User: My starting design is a 63-residue minibinder: MTEAEFEARLRELAREAGVTYERMIRIFTRYMKGLFREYGPENAEILLAEAEEILAAFRRESQ

Its target is an SCP2 sterol-binding domain-containing protein from Hamadaea: MSNPTEAFFTELADRGQDPRLAGASGALRIDVHTDGDLAGKPSGHWLITFGDGEVAVARGKAPADCVVQITDDLLDRLVTGEANGMASVLRGAMSIQGDIELPIQLQRIFPGPPASRVSALEASGSAS

Predicted structure:
Amino acid sequence: MSNPTEAFFTELADRGQDPRLAGASGALRIDVHTDGDLAGKPSGHWLITFGDGEVAVARGKAPADCVVQITDDLLDRLVTGEANGMASVLRGAMSIQGDIELPIQLQRIFPGPPASRVSALEASGSAS
Amino acid sequence: MTEAEFEARLRELAREAGVTYERMIRIFTRYMKGLFREYGPENAEILLAEAEEILAAFRRESQ
Repeated sequence: MSNPTEAFFTELADRGQDPRLAGASGALRIDVHTDGDLAGKPSGHWLITFGDGEVAVARGKAPADCVVQITDDLLDRLVTGEANGMASVLRGAMSIQGDIELPIQLQRIFPGPPASRVSALEASGSAS
Repeated sequence: MTEAEFEARLRELAREAGVTYERMIRIFTRYMKGLFREYGPENAEILLAEAEEILAAFRRESQ
């Protein structure tokens, strides 16, 4: 049994690509914390690598173009849609250092509330 | 609506919602402007409604 974050990133890695990420290039590291001290030592790491619409996910601490510090609880809520990623950014719930374009692009693949208007645009292709 | 007008509206909405971190307003507007460029100005009302939903979530989680 995987926690929600592990399930989400495993499924993403299994797909290996997502059209919503076609504009992203680079490496994003997510440092996961089990408490609220985002300046402390993280308990885990995810490395997400983007290129040409392809995506790869690895564990471990590696250099990256952008590093996000976040609690495990908030990350679980983001990947399940219980929290809105951009709203969490706006309230300062995570630390983002480096190329902000990478987490912005990753935001597009997080599940939102079912009524997300952006998801409707993507599904329709905005043709009508 | 031009992209500049869209950004001005976004900044107004964010400040009205109580967002105080200028760096975070810049990240938010960059995200929304990316969508505006991708989907075009004919979708501006839809994108502004999405921005309002994001800001509503921000307010709920900030209380």

How does the design sit on it?

Reply: Every structure and binding outcome here is a computational prediction, not a measurement. All residues we discuss above position 63 are the target's, and the rest are the binder's.

The binder uses its second and third helices. Its Met24, Ile27, Phe28, Tyr31, Ile54 and Phe58 cover a hydrophobic surface that includes target Met86, Ala87, Val89, Leu90, Ile100 and Ile104. Binder Tyr39, Asn43, Ile46 and Leu47 gather around target Leu121. Salt bridges join binder Arg30, Glu38, Glu53 and Glu61 to target Glu101, Arg108, Arg117 and Arg91, respectively.

Each trial makes swaps in the template, the best design so far.

User: In helix 2, Gly34 has no lasting contact, while Tyr39 hydrogen-bonds to target Arg108 and rests on Leu121, Glu122 and Ser126. What's the effect of G34N with Y39F?

Reply: Positive, by prediction, so both enter the template. Asn34 hydrogen-bonds to target Glu101, Phe39 lies against Val118, Leu121 and Glu122, and binder Glu50 gains a hydrogen bond to Ser116. Either the new polar contacts or a better-seated ring could be responsible.

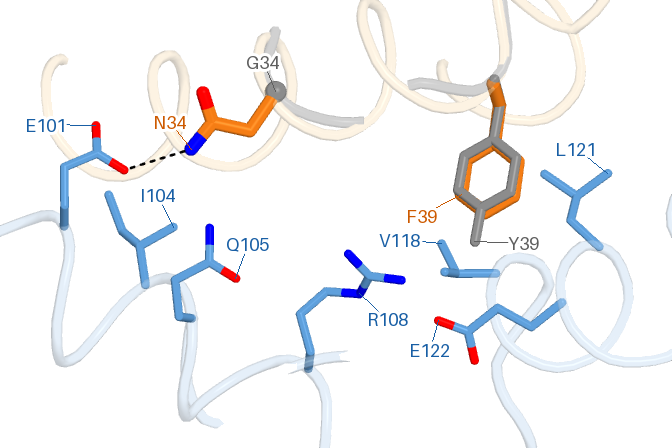
G34N and Y39F, with old side chains gray, new ones orange, and target residues including Glu101, Arg108 and Leu121 blue. Dashes in these pictures mark polar contacts in a single prediction; a bond that most other predictions lack is treated as absent in the text.

User: Ile27 in helix 2 meets target Val89, Ile100 and Ile104, and Ala49 in helix 3 meets Arg117. Do I27W and A49Q make a weaker binder?

Reply: Yes, weaker in the model. Trp27 reaches target Ile96 but leaves Ile104, while Gln49 adds a hydrogen bond to Arg117. The bulky indole may fit this patch less well than isoleucine.

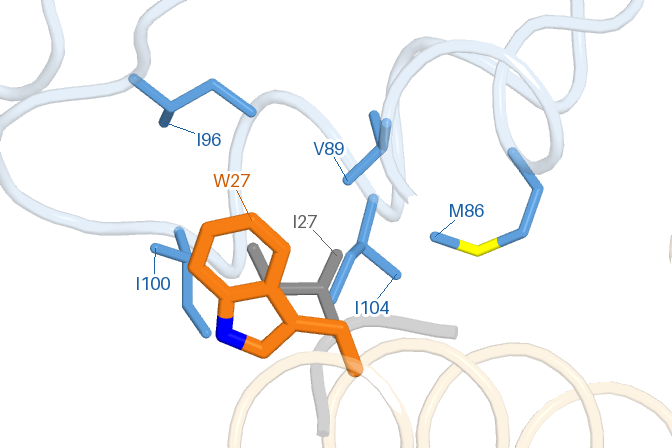
I27W among target Val89, Ile96, Ile100 and Ile104.

User: Ile25 in helix 2 grazes target Leu90, and Ala57 in helix 3 grazes Asn84 and Ala87. Are I25Y and A57M worth it?

Reply: Probably not; binding is predicted to fall. Tyr25 stays peripheral, Met57 reaches target Asn84, Pro113 and Pro114, and binder Ile27 picks up Met86. These added contacts don't explain the decline.

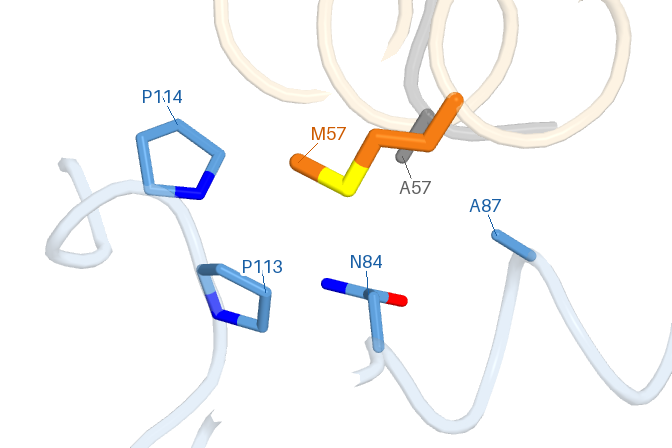
A57M beside target Asn84, Ala87, Pro113 and Pro114.

User: Phe28 covers target Met86 and Leu90. Glu50, in helix 3, hydrogen-bonds to Ser116 and the Arg117 backbone. Do F28M and E50Y compromise recognition?

Reply: Yes, predicted recognition suffers. Met28 keeps the same partners, but Tyr50 lies against target Pro114, Arg117 and Val118 without the glutamate's hydrogen bonds. Their loss is a plausible cause, though neither swap is tested alone.

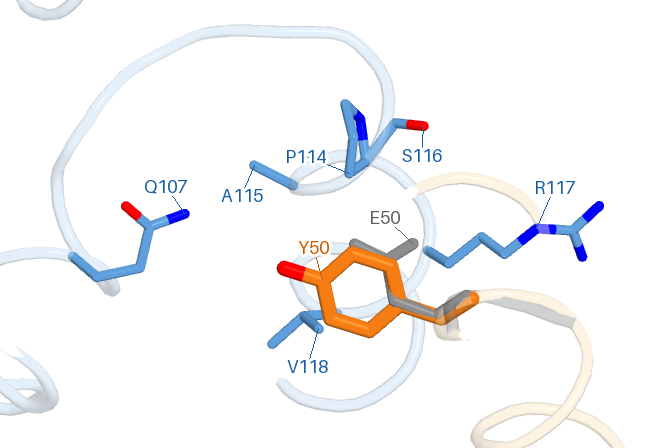
E50Y near target Pro114, Ser116, Arg117 and Val118.

User: Tyr31 in helix 2 sits against target Met86, Ile104 and Gln107, and Ile46 in helix 3 against Arg117 and Leu121. Do Y31E and I46L leave binding unchanged?

Reply: No, computed binding drops steeply, and the binder can't be placed reliably. I46L is chemically mild, so I suspect the cost of putting a carboxylate against hydrophobic side chains.

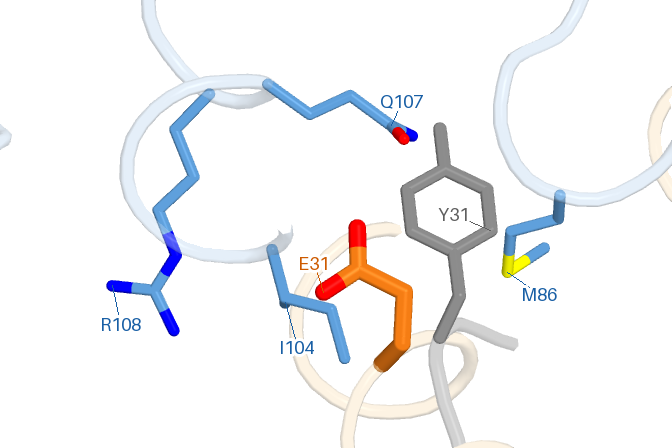
Y31E with target Met86, Ile104, Gln107 and Arg108.

User: In helix 3, Leu55 skims target Leu90, while Phe58 covers Ala87, Leu90 and Arg91. What do L55A and F58L do?

Reply: Neutral, roughly, in the predictions, so the template stays. Ala55 has no stable contact, Leu58 retains target Leu90 and Arg91, and binder Phe39 loses Val118. Leucine seems to supply enough hydrophobic surface at 58.

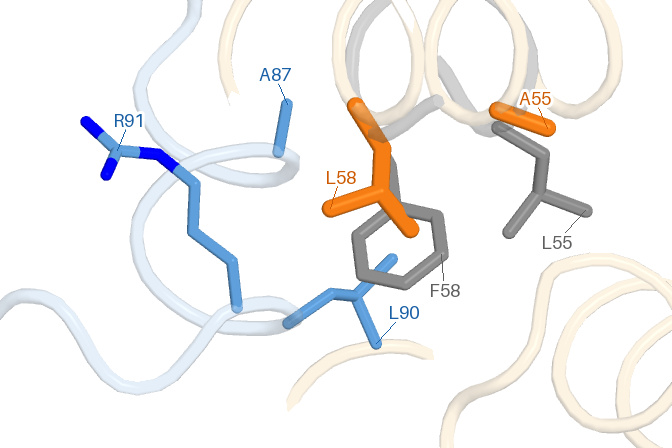
F58L and L55A beside target Ala87, Leu90 and Arg91.

User: In helix 2, Arg23 hydrogen-bonds to the backbone of target Ile96, and Glu38 forms a salt bridge with Arg108. Do R23K and E38K weaken the binder?

Reply: Yes, it is predicted to be much weaker. Lys23 loses its hold, and binder Glu50 loses its bond to Ser116. Lys38 pairs with target Glu122 and touches Ala127, but brings positive charge close to Arg108. Repulsion and lost hydrogen bonds probably outweigh the new pairing.

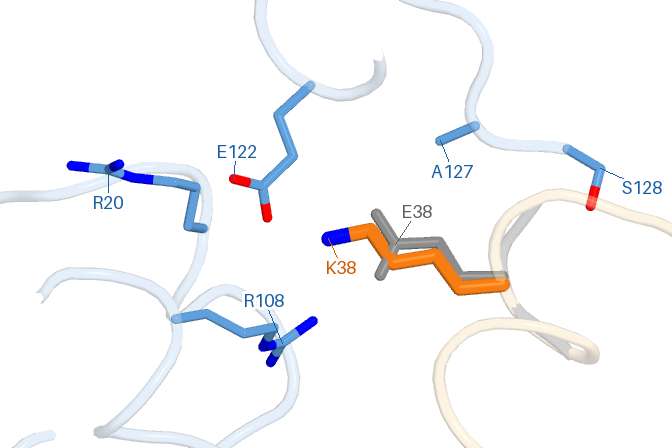
E38K near target Arg108, Glu122 and Ala127.

User: Phe28 rests on target Met86 and Leu90, and Glu53 now only brushes Pro114. I'm thinking about F28W with E53R. Worth it?

Reply: Not for binding; little change is expected, and neither is kept. Trp28 holds the same partners, while Arg53 skims target Pro113 and Ser116. Binder Phe39 loses Val118, Ala49 loses Arg117, and Glu50 loses its backbone bond there. Position 28 apparently has room for a larger ring.

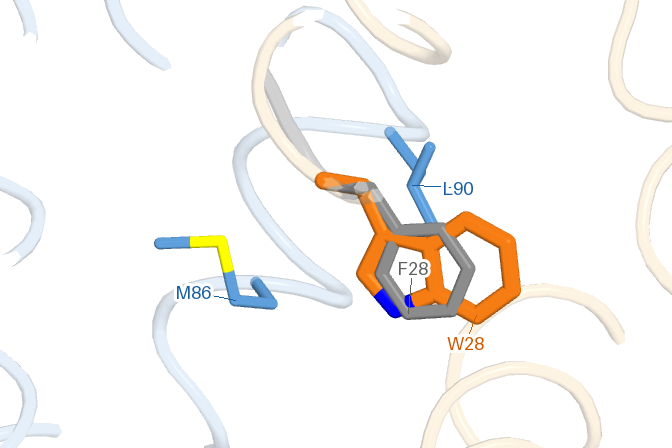
F28W beside target Met86 and Leu90.

User: Arg30 in helix 2 pairs with target Glu101 and leans on Ile104. Phe39 meets Val118, Leu121 and Glu122. Do R30N and F39Q compromise recognition?

Reply: Yes, severely in the model, which finds no dependable arrangement. Removing a salt bridge and nonpolar contacts at separate sites may be too much at once.

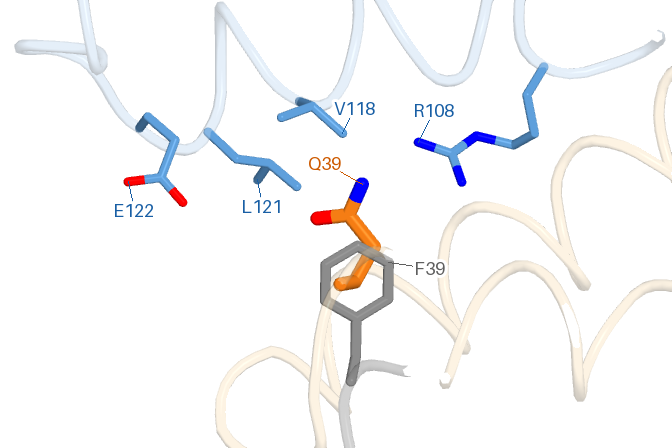
F39Q with target Arg108, Val118, Leu121 and Glu122.

User: Asn43, in the loop between helices 2 and 3, touches target Leu121, and Ala57 just reaches Asn84 and Ala87. Is binding unchanged by N43D and A57I?

Reply: No, predicted binding falls sharply, and the new contacts are uncertain. Charge beside target Leu121 could be costly, as could a branched side chain crowding position 57.

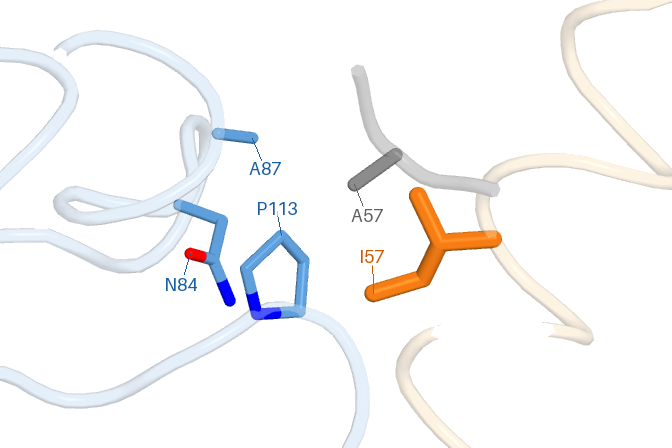
A57I laid onto the template's pose, near target Asn84, Ala87 and Pro113.

User: Met24 in helix 2 lies on target Val89 and Leu90, and Phe58 on Ala87, Leu90 and Arg91. What's the effect of M24F with F58P?

Reply: Strongly negative, by prediction, with no trustworthy placement of the binder. Proline lacks the backbone hydrogen a helix needs and may disrupt helix 3, although Phe24 could contribute too.

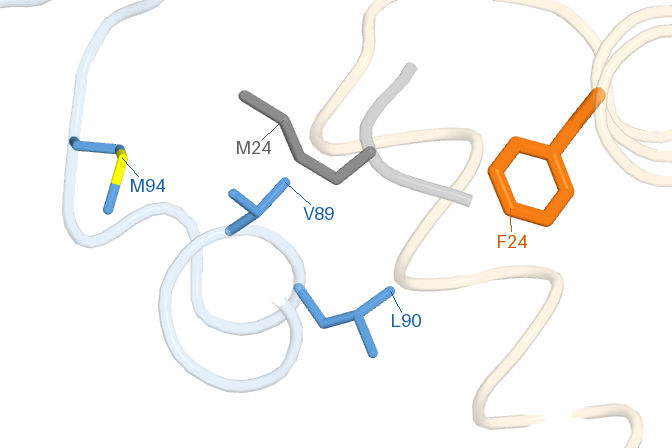
M24F laid onto the template's pose, near target Val89, Leu90 and Met94.

User: Tyr31 contacts target Met86, Ile104 and Gln107, and Glu38 pairs with Arg108. Do Y31D and E38D make a weaker binder?

Reply: Yes, far weaker as computed, and the pose is too uncertain to read. An acid at 31 again looks ill suited to its hydrophobic neighbours, and the shorter Asp38 may struggle to reach target Arg108.

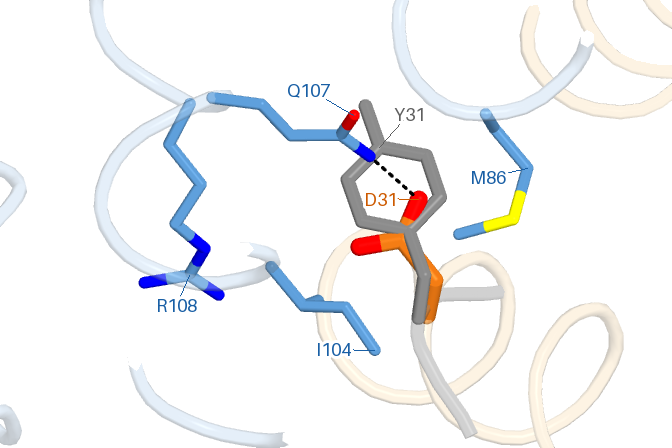
Y31D with target Met86, Ile104, Gln107 and Arg108.

User: Ile27 nestles among target Val89, Ile100 and Ile104, while Phe58 spans Ala87, Leu90 and Arg91. Are I27Q and F58V worth trying?

Reply: Probably not; a large loss is predicted. Val58 keeps those partners, but Gln27 only skims its patch. Binder Glu61 gains a backbone hydrogen bond with target Arg91, while Val19 loses Leu90 and Glu50 its bond to Ser116. A polar amide at 27 likely suits this oily surface poorly, though valine's smaller size may also matter.

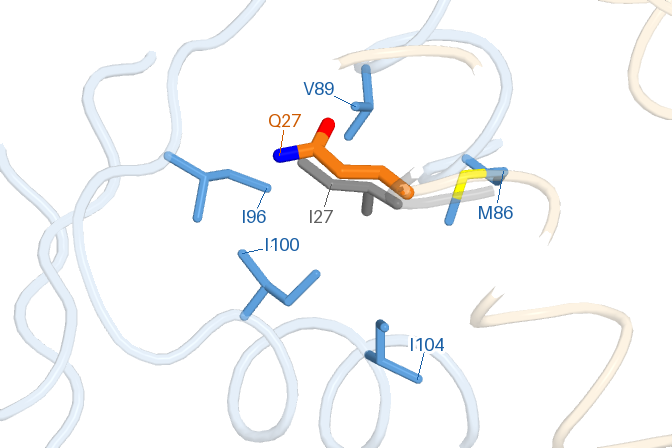
I27Q among target Met86, Val89, Ile100 and Ile104.

User: Met24 touches target Val89 and Leu90, and Thr29, in the same helix, has no regular partner. Do M24R and T29V compromise recognition?

Reply: No, predicted recognition improves, and both join the template. Arg24 hydrogen-bonds to the backbone of target Leu90 and Arg91 and lies along Leu90 and Gly92, while binder Ile27 gains Met86. Arginine may suit the exposed carbonyls where this target helix ends. Val29 stays off the interface but could help indirectly.

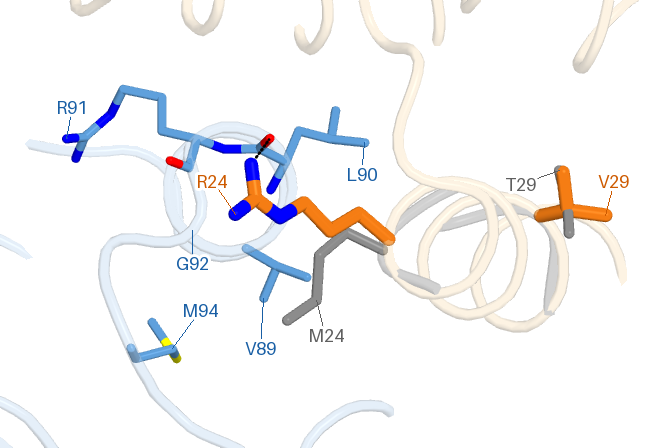
M24R and T29V with target Leu90, Arg91 and Gly92.

User: Arg24 now holds that backbone, and Arg30 pairs with target Glu101 while touching Ile100 and Ile104. Do R24G and R30E leave binding unchanged?

Reply: Yes, about unchanged in the model, so the template stands. Gly24 hardly reaches target Val89 and Leu90, and Glu30 keeps Ile100 but sits near the like-charged Glu101. New contacts from binder Tyr21, Ala57 and Glu61 to target Gly92, Asn84 and Ala83 may compensate. Neither arginine appears indispensable.

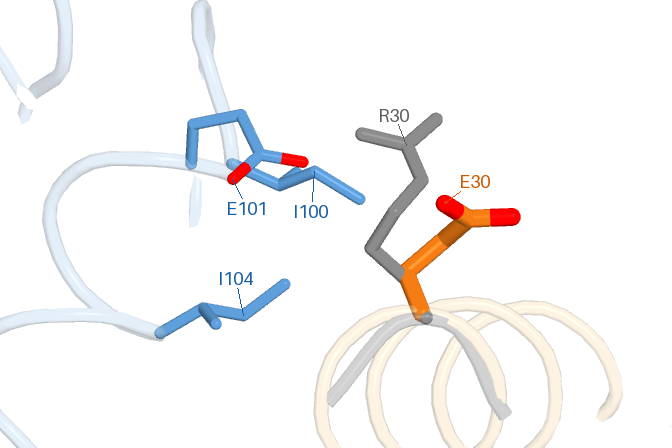
R30E beside target Ile100, Glu101 and Ile104.

User: Tyr31 still meets target Met86, Ile104 and Gln107, and Phe39 now meets Leu121, Glu122 and Ala127. What's the effect of Y31L with F39S?

Reply: Neutral, approximately, as predicted; neither is carried forward. Leu31 keeps the tyrosine's partners and adds target Pro114, suggesting that hydrophobicity matters more there than a ring. Ser39 only brushes Val118. Binder Leu35 trades Arg108 and Val118 for Pro114, and Asn43 leaves Leu121, but Phe28 gains Met86 and Glu50 gains Pro114, perhaps balancing the losses.

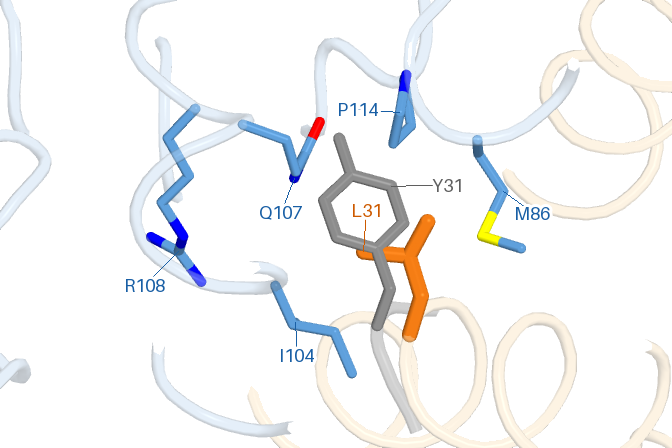
Y31L among target Met86, Ile104, Gln107 and Pro114.

User: Phe39 has those same partners, and Glu50 touches target Val118 and bonds to Ser116 and the Arg117 backbone. Do F39P and E50T weaken the binder?

Reply: Yes, greatly, according to the predictions. Pro39 disengages, and Thr50 meets target Pro114 and Arg117 without those hydrogen bonds. Although some contacts form elsewhere, binder Leu35 and Glu38 both lose Arg108, and Arg24 loses Gly92. Proline may distort the end of helix 2, compounding the loss at 50.

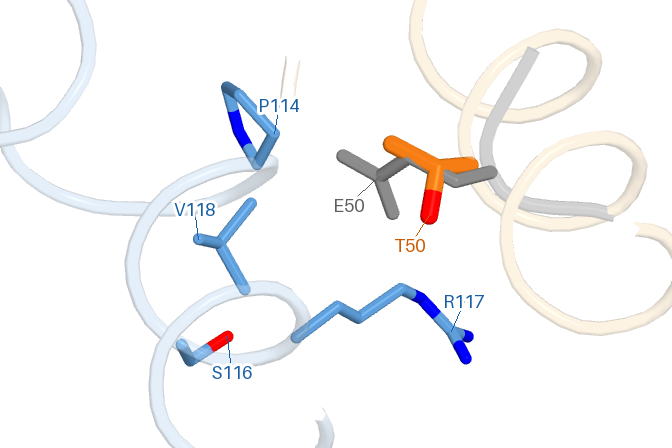
E50T near target Pro114, Ser116, Arg117 and Val118.

User: Arg30 bridges to target Glu101 and lies across Ile100 and Ile104, while Arg60 in helix 3 has no persistent contact. Are R30D and R60K worth it?

Reply: Probably not; binding is expected to decline. Asp30 retains only target Ile100, binder Ile27 loses Ile104, and Lys60 stays uninvolved. Since glutamate at 30 is tolerated alongside R24G, aspartate's short reach or poor helix-forming tendency is a likelier cause than charge alone.

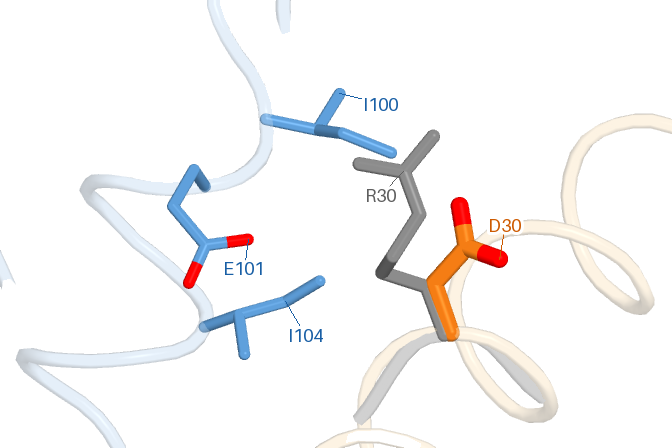
R30D beside target Ile100, Glu101 and Ile104.

User: Which design comes out best overall?

Reply: The template carrying M24R, T29V, G34N and Y39F. It is predicted to bind far better than the start, with a confidently modelled interface: MTEAEFEARLRELAREAGVTYERRIRIFVRYMKNLFREFGPENAEILLAEAEEILAAFRRESQ

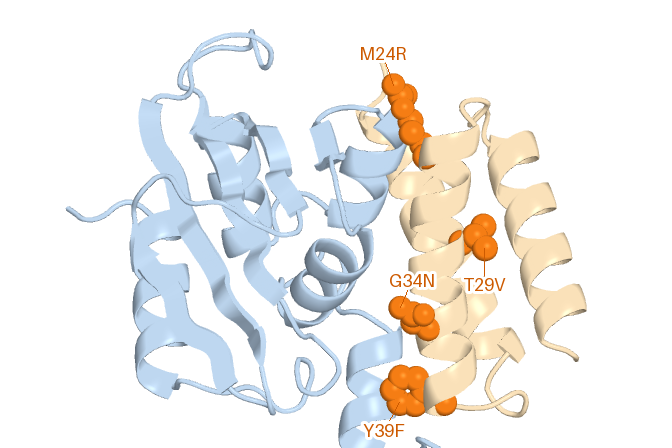
The final complex, with the target pale blue, the binder pale orange, and side chains that differ from the start as orange spheres.

User: So what does this target want from a binder?

Reply: The swaps come in pairs, so preferences at single positions are inferences. The predictions favor a hydrophobic core over target Met86, Val89, Leu90, Ile100 and Ile104. On the binder, that means isoleucine at 27, phenylalanine or tryptophan at 28, tyrosine or leucine at 31, and phenylalanine or leucine at 58.

Around that core, they favor Glu38 facing target Arg108, Glu50 bonding to Ser116 and the Arg117 backbone, and Arg23 reaching the Ile96 backbone. The best design also has Asn34 and Arg30 at target Glu101, Arg24 at the backbone of Leu90 and Arg91, and Phe39 on Leu121, although positions 24, 30 and 39 tolerate some replacements.

They disfavor designs with an acid at 31, glutamine or tryptophan at 27, lysine or aspartate at 38, tyrosine or threonine at 50, short polar residues at 30, larger residues at 57, or proline in the contacting helices.